Designing a nanobody against the UPF0157 protein SCO7215 of Streptomyces coelicolor

Target sequence: MTNSSGRRRPDVTTVEIIGGPEALEIGLSDYDARWAETYLRHRRRILDALGADVDVEHIGSTSVPGLAAKPIVDIVVAVADITSEEDYLDALLAAGYELRVREPGHRLVRTPGRDVHVHVYERGAAAVHEYLLFRDHLRADADDRALYENVKRALFEQPWNDMNDYSDAKSDVILAIKSRAGAARR

Starting nanobody, numbered sequentially along the chain: QVQLVESGGALVQPGGSLRLSCAASGFTLRDASMRWYRQAPGKEREWVATISRNGGLTAYEDSVKGRFTISRDDARNTVYLQMNSLKPEDTAVYYCAKPSPFDPWGLTPSSWGQGTQVTVSS

Here is the predicted structure of the unmutated complex.
Amino acid sequence: MTNSSGRRRPDVTTVEIIGGPEALEIGLSDYDARWAETYLRHRRRILDALGADVDVEHIGSTSVPGLAAKPIVDIVVAVADITSEEDYLDALLAAGYELRVREPGHRLVRTPGRDVHVHVYERGAAAVHEYLLFRDHLRADADDRALYENVKRALFEQPWNDMNDYSDAKSDVILAIKSRAGAARR
Amino acid sequence: QVQLVESGGALVQPGGSLRLSCAASGFTLRDASMRWYRQAPGKEREWVATISRNGGLTAYEDSVKGRFTISRDDARNTVYLQMNSLKPEDTAVYYCAKPSPFDPWGLTPSSWGQGTQVTVSS
């Protein structure tokens, strides 16, 4: 019998999306300082639910002052063991979140209003490092922040028929910025 | 179930060429953008190239621009990476990857292949 310190189980092997696909109906907003306040309220809620043995960070475009974003506050929570859902999931659900995604290495819970997304990863996961590196770079580099925003605004001004290229164009810019962020650290 | 299987990795001399293939199953490739990543020993996995779902847009990491070409054959559900003018710095395990729509930055793919080893040495 495995004790709690040795509790290890296989993670899920497939992606489960609770509620299925959803239409994207949220547009781009100018930076709103209330996003940081929303993050702080949800940070307190998450820490109250899970205790101090988790890391909680504001991520995504709303975590970068001065950057236009879809008004969805993204939060990352790093836990000791992603496969031990009993340590975090019921507590987050009781705190008012609902499960949206279960996939290898990652759970997504969100508010019923869908304006706050909480990404649960294992502490030390590469994704957590990449999210923080990218955030910190955009906070510090005004040129790349402006480049990223200008691409997003231009894409939101295009006709809906061009949405097939929206994600790819944004990914191109994001990946180029990430490459520069990695080079700047070395 | 999404599966990505890379092949074509080999040992080559500097200046040589290789073509990597990524066979996709469990989804319609035409509906997805696709990426190549690589991981050198002791380093983090890094992005190499991206191709949009219709093939109309490609992008490359600065160190491979002009040497590597990503392409797709949607009828065969296959993505390719043509690598020319290979350098010892290109030695890595190369991974094909499918992006996640739930990633807040679009940085972390939802699906990865097993990787294929490319070794460039004299």
């Amino acid at each position: 019998m495995t004790n709690s310190s040795g509790r290890r189980r296989p993670d899920v092997t497939t992606v489960e999306i609770i509620g299925g696909p959803e239409a994207l109906e949220i547009g781009l907003s100018d930076y709103d300082a209330r996003w940081a306040e929303t993050y702080l309220r949800h940070r307190r809620r998450i820490l109250d639910a899970l205790g101090a043995d988790v890391d909680v960070e504001h991520i995504g475009s709303t975590s970068v002052p001065g950057l236009a974003a879809k008004p969805i506050v993204d939060i990352v929570v790093a836990v000791a063991d992603i496969t031990s859902e009993e340590d975090y999931l019921d507590a987050l659900l009781a705190a008012g979140y609902e499960l949206r995604v279960r996939e290898p290495g990652h759970r997504l819970v969100r508010t019923p209003g869908r304006d706050v997304h909480v990404h649960v990863y294992e502490r030390g996961a590469a994704a957590v490092h990449e999210y923080l590196l990218f955030r910190d770079h955009l906070r510090a580099d005004a040129d790349d922040r402006a480049l990223y925003e200008n691409v997003k605004r231009a894409l939101f001004e295009q006709p809906w028929n061009d949405m097939n290229d929206y994600s790819d164009a944004k990914s191109d810019v994001i990946l180029a910025i990430k490459s520069r962020a990695g080079a700047a650290r070395r | 179930q999404v599966q990505l299987v890379e092949s074509g990795g080999a040992l080559v001399q500097p200046g040589g060429s290789l073509r990597l293939s990524c066979a996709a199953s469990g989804f319609t490739l035409r509906d997805a953008s696709m990426r190549w990543y690589r991981q050198a020993p002791g380093k983090e996995r890094e992005w190499v190239a991206t191709i949009s779902r219709n093939g109309g847009l490609t992008a490359y990491e600065d160190s491979v621009k002009g040497r590597f070409t990503i392409s797709r054959d949607d009828a065969r559900n296959t993505v390719y990476l043509q690598m020319n003018s290979l350098k010892p710095e290109d030695t890595a395990v190369y991974y094909c990857a499918k992006p996640s729509p739930f990633d807040p930055w679009g940085l972390t793919p939802s699906s990865w292949g097993q990787g294929t080893q490319v070794t460039v040495s004299s």

All structures and effects on binding described here are computed predictions, not measurements.

1. The starting nanobody, our first reference, has no reliable pose on the target. What is the net effect on binding of tyrosine in place of its CDR2 residue Arg53? No net effect is predicted. Trading a positive charge for an aromatic ring leaves the pose uncertain, so there are no contacts to interpret, and the edit is dropped.

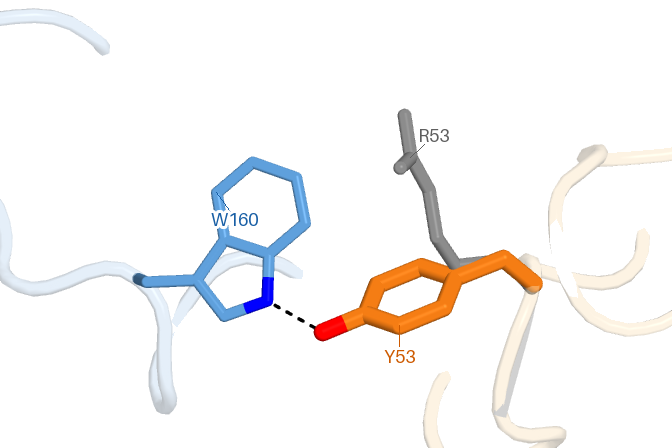
Tyrosine (orange) in place of Arg53 (gray), with target Trp160 (blue) and the old binder laid onto the new pose. Only one of the repeated predictions is pictured each time, with dashes for its possible hydrogen bonds; the text counts only contacts that most of the models share.

2. Does aspartate in place of the neighbouring Asn54, which also has no dependable contacts, make the nanobody bind better? No, predicted binding stays about the same. The added negative charge does not settle the pose, and the reference stands.

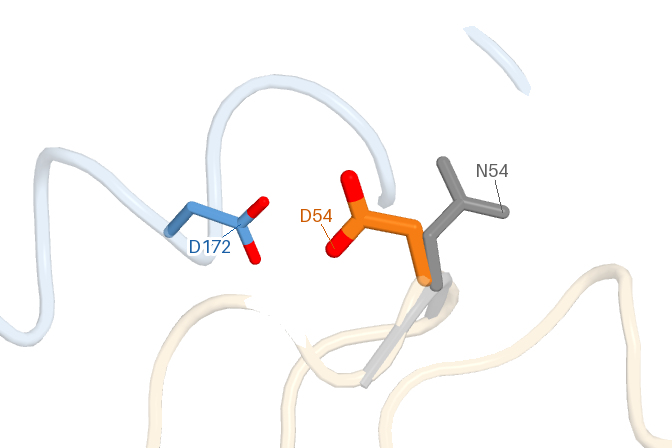
Aspartate in place of Asn54, with target Asp172 and the old binder laid onto the new pose.

3. What does glutamate in place of Pro101, a CDR3 residue with no established partner, do to the strength of the complex? It greatly strengthens the modelled complex, and this design becomes the reference. A pose emerges in which Glu101 rests against target Val15, Ile17, Val101 and Glu103, making a backbone hydrogen bond to Glu103. Since the two glutamates should repel, the gain may owe more to freeing the backbone from proline's ring than to adding charge.

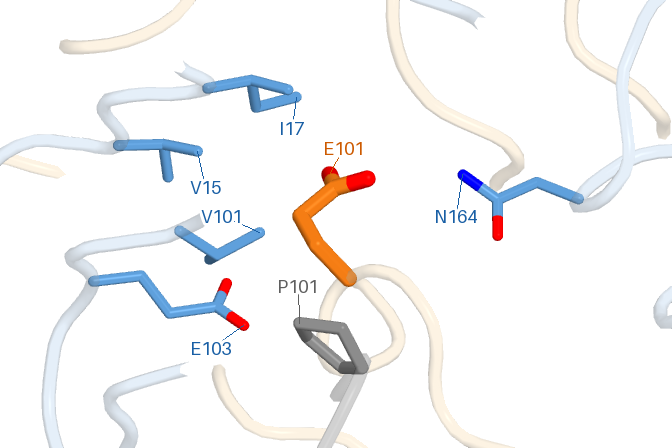
Glutamate in place of Pro101, with target Val15, Ile17, Val101 and Glu103 and the old binder laid onto the new pose.

4. Ser52 in CDR2 lies against target Asp165. What is the net effect of arginine in its place? A net gain in predicted binding, and the edit is kept. Arg52 reaches along target Asp168 and Ala169 and forms a salt bridge with Asp172, while binder Arg53 gains one with target Asp165. A long, positive side chain probably suits this acidic helix.

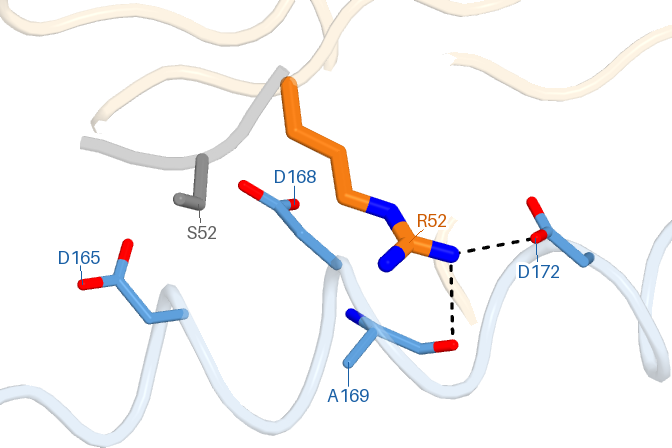
Arginine in place of Ser52, with target Asp165, Asp168, Ala169 and Asp172.

5. Binder Arg53 forms salt bridges with target Asp165 and Asp168, and Phe102 in CDR3 touches target Ile17, Arg100, Val101, Leu108 and Asn164. Does lysine in place of Arg53, together with tyrosine in place of Phe102, improve binding? Yes, predicted binding rises slightly, and both edits join the reference. Lys53 only grazes the target, whereas Tyr102 keeps most of the ring's contacts and hydrogen-bonds to target Arg100. That bond may offset the lost salt bridges, but neither edit can be credited alone.

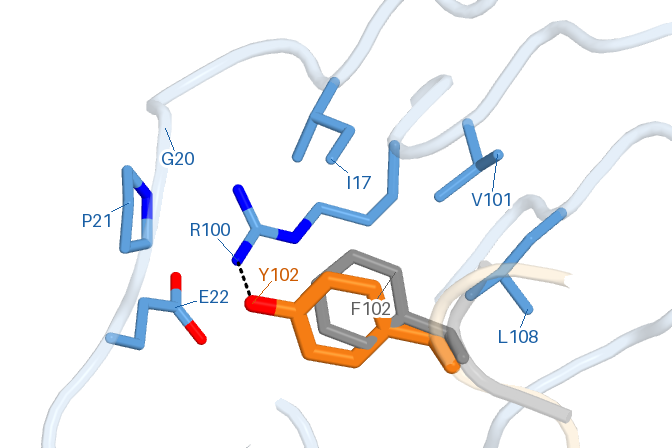
Tyrosine in place of Phe102, with target Ile17, Arg100, Val101 and Leu108.

6. Thr50 in CDR2 brushes target Asp172 and Leu175, while Asp103 in CDR3 leans on target Tyr131 and hydrogen-bonds to it. What do tyrosine in place of Thr50 and phenylalanine in place of Asp103 do to the complex? They are predicted to weaken it severely, and both are discarded. The nanobody no longer has a reliable pose. The lost hydrogen bond or crowding by either new ring could be responsible.

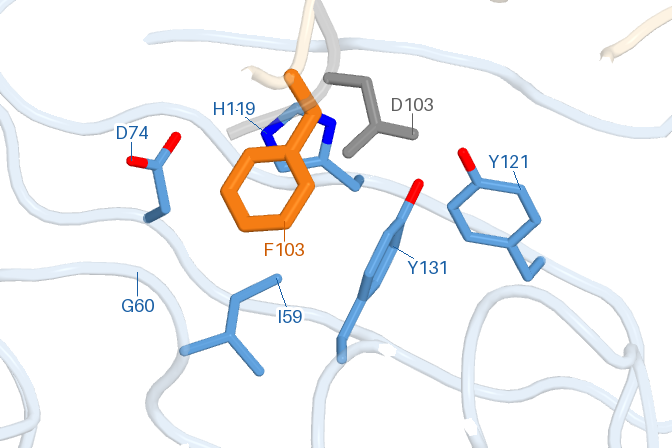
Phenylalanine in place of Asp103, with target Asp74, His119, Tyr121 and Tyr131.

7. Pro104 in CDR3 sits against target Asp74, His119 and Tyr131. What is the net effect of asparagine in its place? Essentially none is predicted, so proline stays. Asn104 hydrogen-bonds to target Asp74 and Lys170 and makes a backbone hydrogen bond with Tyr131, but binder Leu107 loses contact with that tyrosine. The new bonds may merely repay the cost of stripping water from polar groups and loosening the packing.

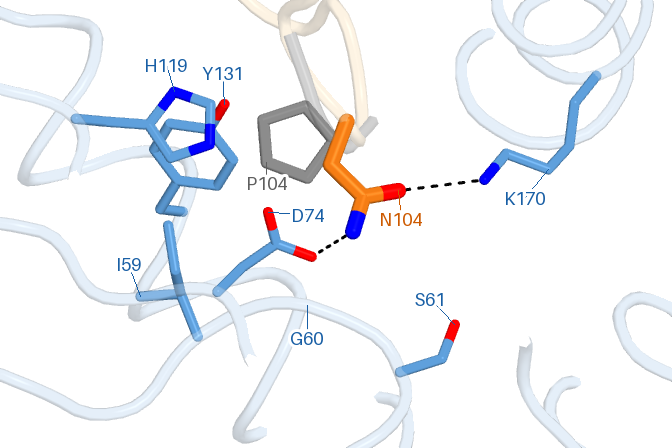
Asparagine in place of Pro104, with target Asp74, His119, Tyr131 and Lys170.

8. Ser110 in CDR3 hydrogen-bonds to target Glu103. Does aspartate in its place make the nanobody bind better? No, computed binding hardly moves, and serine is retained. The hydrogen bond gives way to a close approach of negative charges. A new salt bridge between binder Glu46 and target Arg186 may compensate.

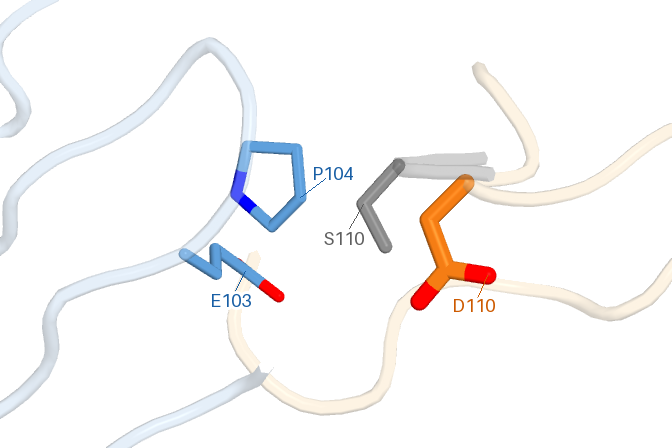
Aspartate in place of Ser110, with target Glu103 and Pro104.

9. Leu107 in CDR3 nestles among target Glu130, Tyr131, Phe134, Ile174 and Lys178. What does tyrosine in its place do to the strength of the complex? It weakens the modelled complex, so the reference is unchanged. Tyr107 touches target Glu130, Leu175 and Lys178 but misses Tyr131, Phe134 and Ile174. The long, flat side chain seems to fit this hydrophobic patch less well than branched leucine.

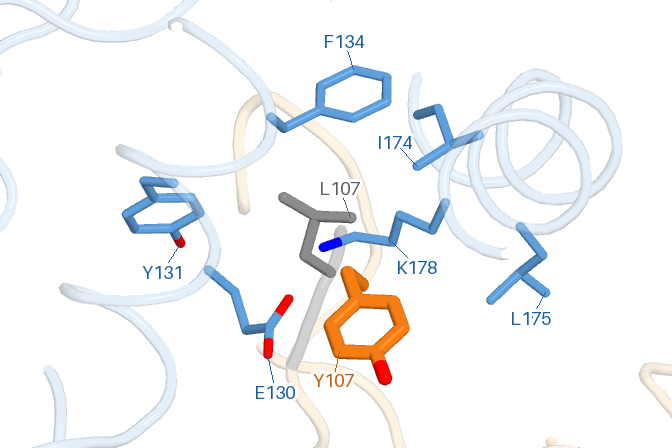
Tyrosine in place of Leu107, with target Glu130, Tyr131, Phe134, Ile174, Leu175 and Lys178.

10. Leu57 in CDR2 makes no consistent contact with the target. What is the net effect of alanine in its place? A net gain in binding is predicted, and this design becomes the reference. Ala57 has no steady partner either, although binder Glu46 gains a salt bridge with target Arg186. That bridge also appears in designs 7 and 8 without a net benefit, so the contacts do not explain the gain.

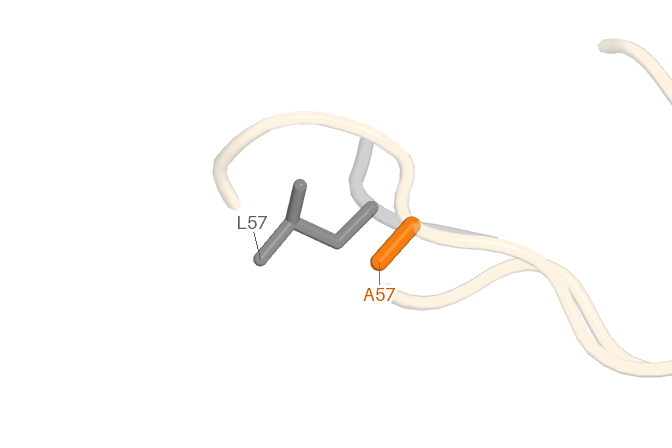
Alanine in place of Leu57, with no target residue near enough to draw.

11. In the reference, binder Lys53 now forms a salt bridge with target Asp165, and binder Leu107 still occupies its hydrophobic patch. Does tyrosine in place of Lys53, with histidine in place of Leu107, improve binding? No, predicted binding is about the same, and neither edit is kept. The pose shifts, with Tyr53 hydrogen-bonding to target Asp165 and His107 to target Glu130 and Tyr131. These bonds and new framework contacts may balance what is lost, though the edits' separate effects are unknown.

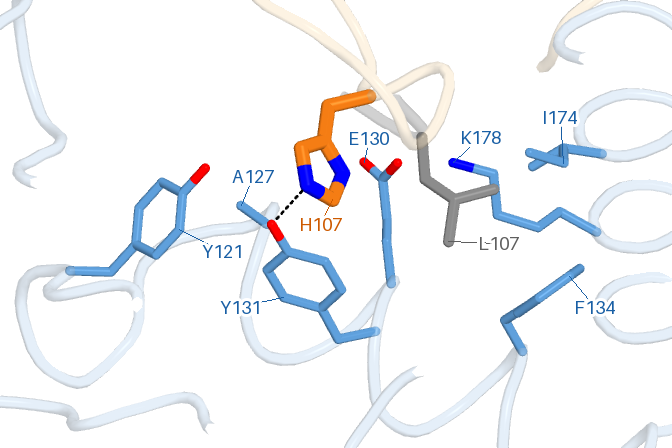
Histidine in place of Leu107, with target Ala127, Glu130, Tyr131, Phe134 and Ile174.

12. Trp105 in CDR3 contacts target Gly60, Tyr131, Phe134, Arg135, Leu138 and Ile174, and hydrogen-bonds to Tyr148. What does leucine in its place do to the complex? It lowers the predicted strength, so tryptophan stays. Leu105 retains only target Tyr131, Phe134 and Ile174. It is probably too small for this pocket, and its side chain cannot donate a hydrogen bond.

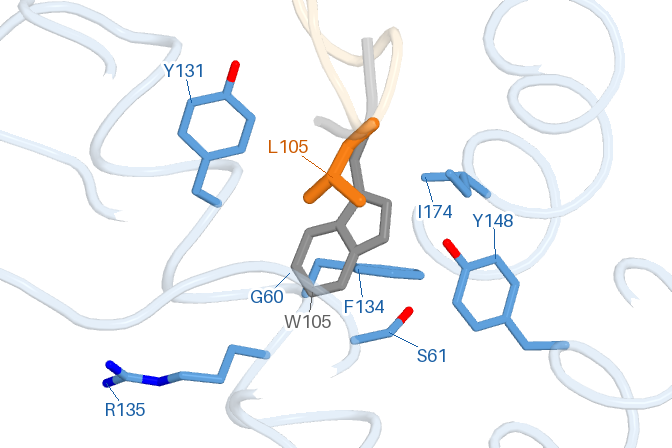
Leucine in place of Trp105, with target Gly60, Tyr131, Phe134, Arg135, Tyr148 and Ile174.

13. Ser33 in CDR1 hydrogen-bonds to target Asp168. What is the net effect of aspartate in its place? A net loss in predicted binding, and the edit is dropped. Asp33 presses its negative charge against target Asp168. Repulsion where there was a hydrogen bond likely outweighs the new salt bridge from binder Lys53 to that same residue.

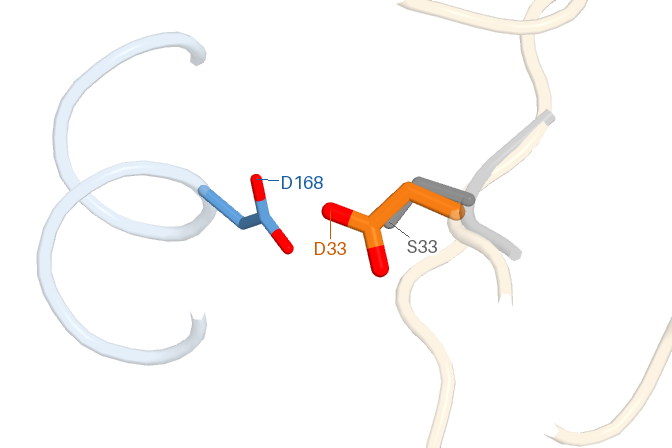
Aspartate in place of Ser33, with target Asp168.

14. Does phenylalanine in place of Trp105, which fills its pocket and bonds to target Tyr148, make the nanobody bind better? No, it is expected to bind worse, and the reference holds. The pose shifts, and Phe105 meets target Ile59, Gly60, Asp74 and Tyr131, giving up Phe134, Ile174 and Tyr148. Read alongside design 12, this suggests that the pocket favors tryptophan's size, its ring NH, or both.

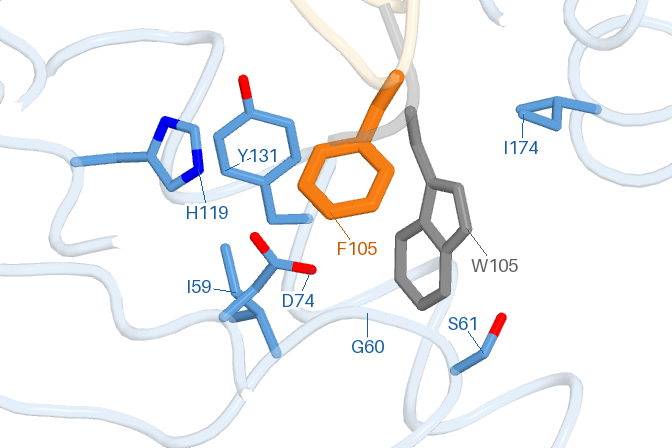
Phenylalanine in place of Trp105, with target Ile59, Gly60, Asp74, Tyr131 and Ile174.

15. Binder Leu107 spans the patch between target Glu130 and Lys178, while binder Ser110 now only skims target Glu103. What do methionine in place of Leu107 and glutamate in place of Ser110 do to the complex? They weaken it slightly in the prediction, and neither is kept. Met107 preserves leucine's contacts except target Lys178, and Glu110 brings a negative charge near target Glu103. Looser packing or repulsion could contribute, although design 8 tolerates an acid at position 110.

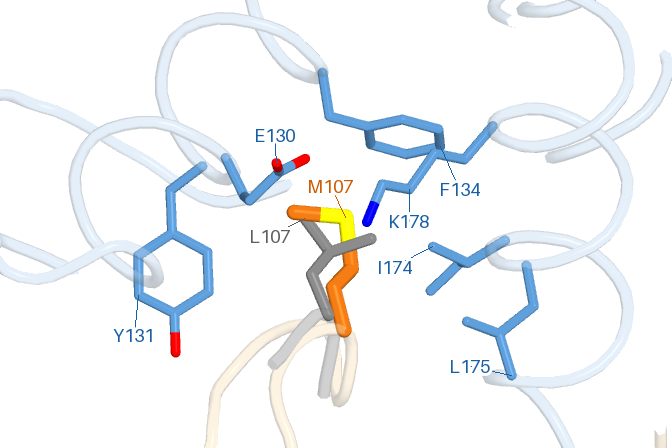
Methionine in place of Leu107, with target Glu130, Tyr131, Phe134, Ile174 and Lys178.

The best overall is design 10, carrying Arg52, Lys53, Ala57, Glu101 and Tyr102. It is predicted to bind far better than the starting nanobody, with moderate confidence in the modelled interface.

Final sequence: QVQLVESGGALVQPGGSLRLSCAASGFTLRDASMRWYRQAPGKEREWVATIRKNGGATAYEDSVKGRFTISRDDARNTVYLQMNSLKPEDTAVYYCAKPSEYDPWGLTPSSWGQGTQVTVSS

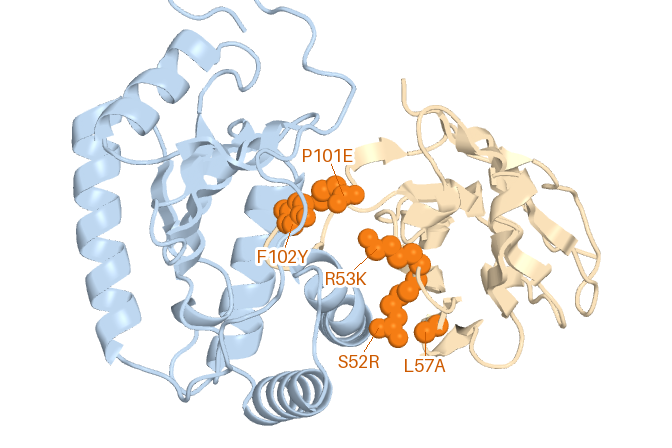
The final complex, with the target pale blue, the binder pale orange and side chains that differ from the start as orange spheres.

The predictions favor an interface carried mainly by CDR3. Position 105 prefers tryptophan, packed among target Tyr131, Phe134 and Ile174 and bonded to Tyr148, with leucine beside it at binder position 107. Glutamate in place of Pro101 brings the largest gain. Position 102 offers an aromatic ring to target Ile17, Val101 and Leu108. Binder Asp103, bonded to target Tyr131, looks worth preserving, though it is never changed alone, while positions 104 and 110 tolerate the polar single edits tried.

Facing the target's acidic Asp165, Asp168 and Asp172, the predictions favor hydrogen-bond donors and positive charge: serine at binder position 33, arginine at 52 and, less strictly, lysine at 53. Alanine is preferred to leucine at 57 for unclear reasons. They disfavor an acid at 33, proline at 101, smaller side chains at 105, tyrosine at 107, and aromatic rings introduced together at 50 and 103.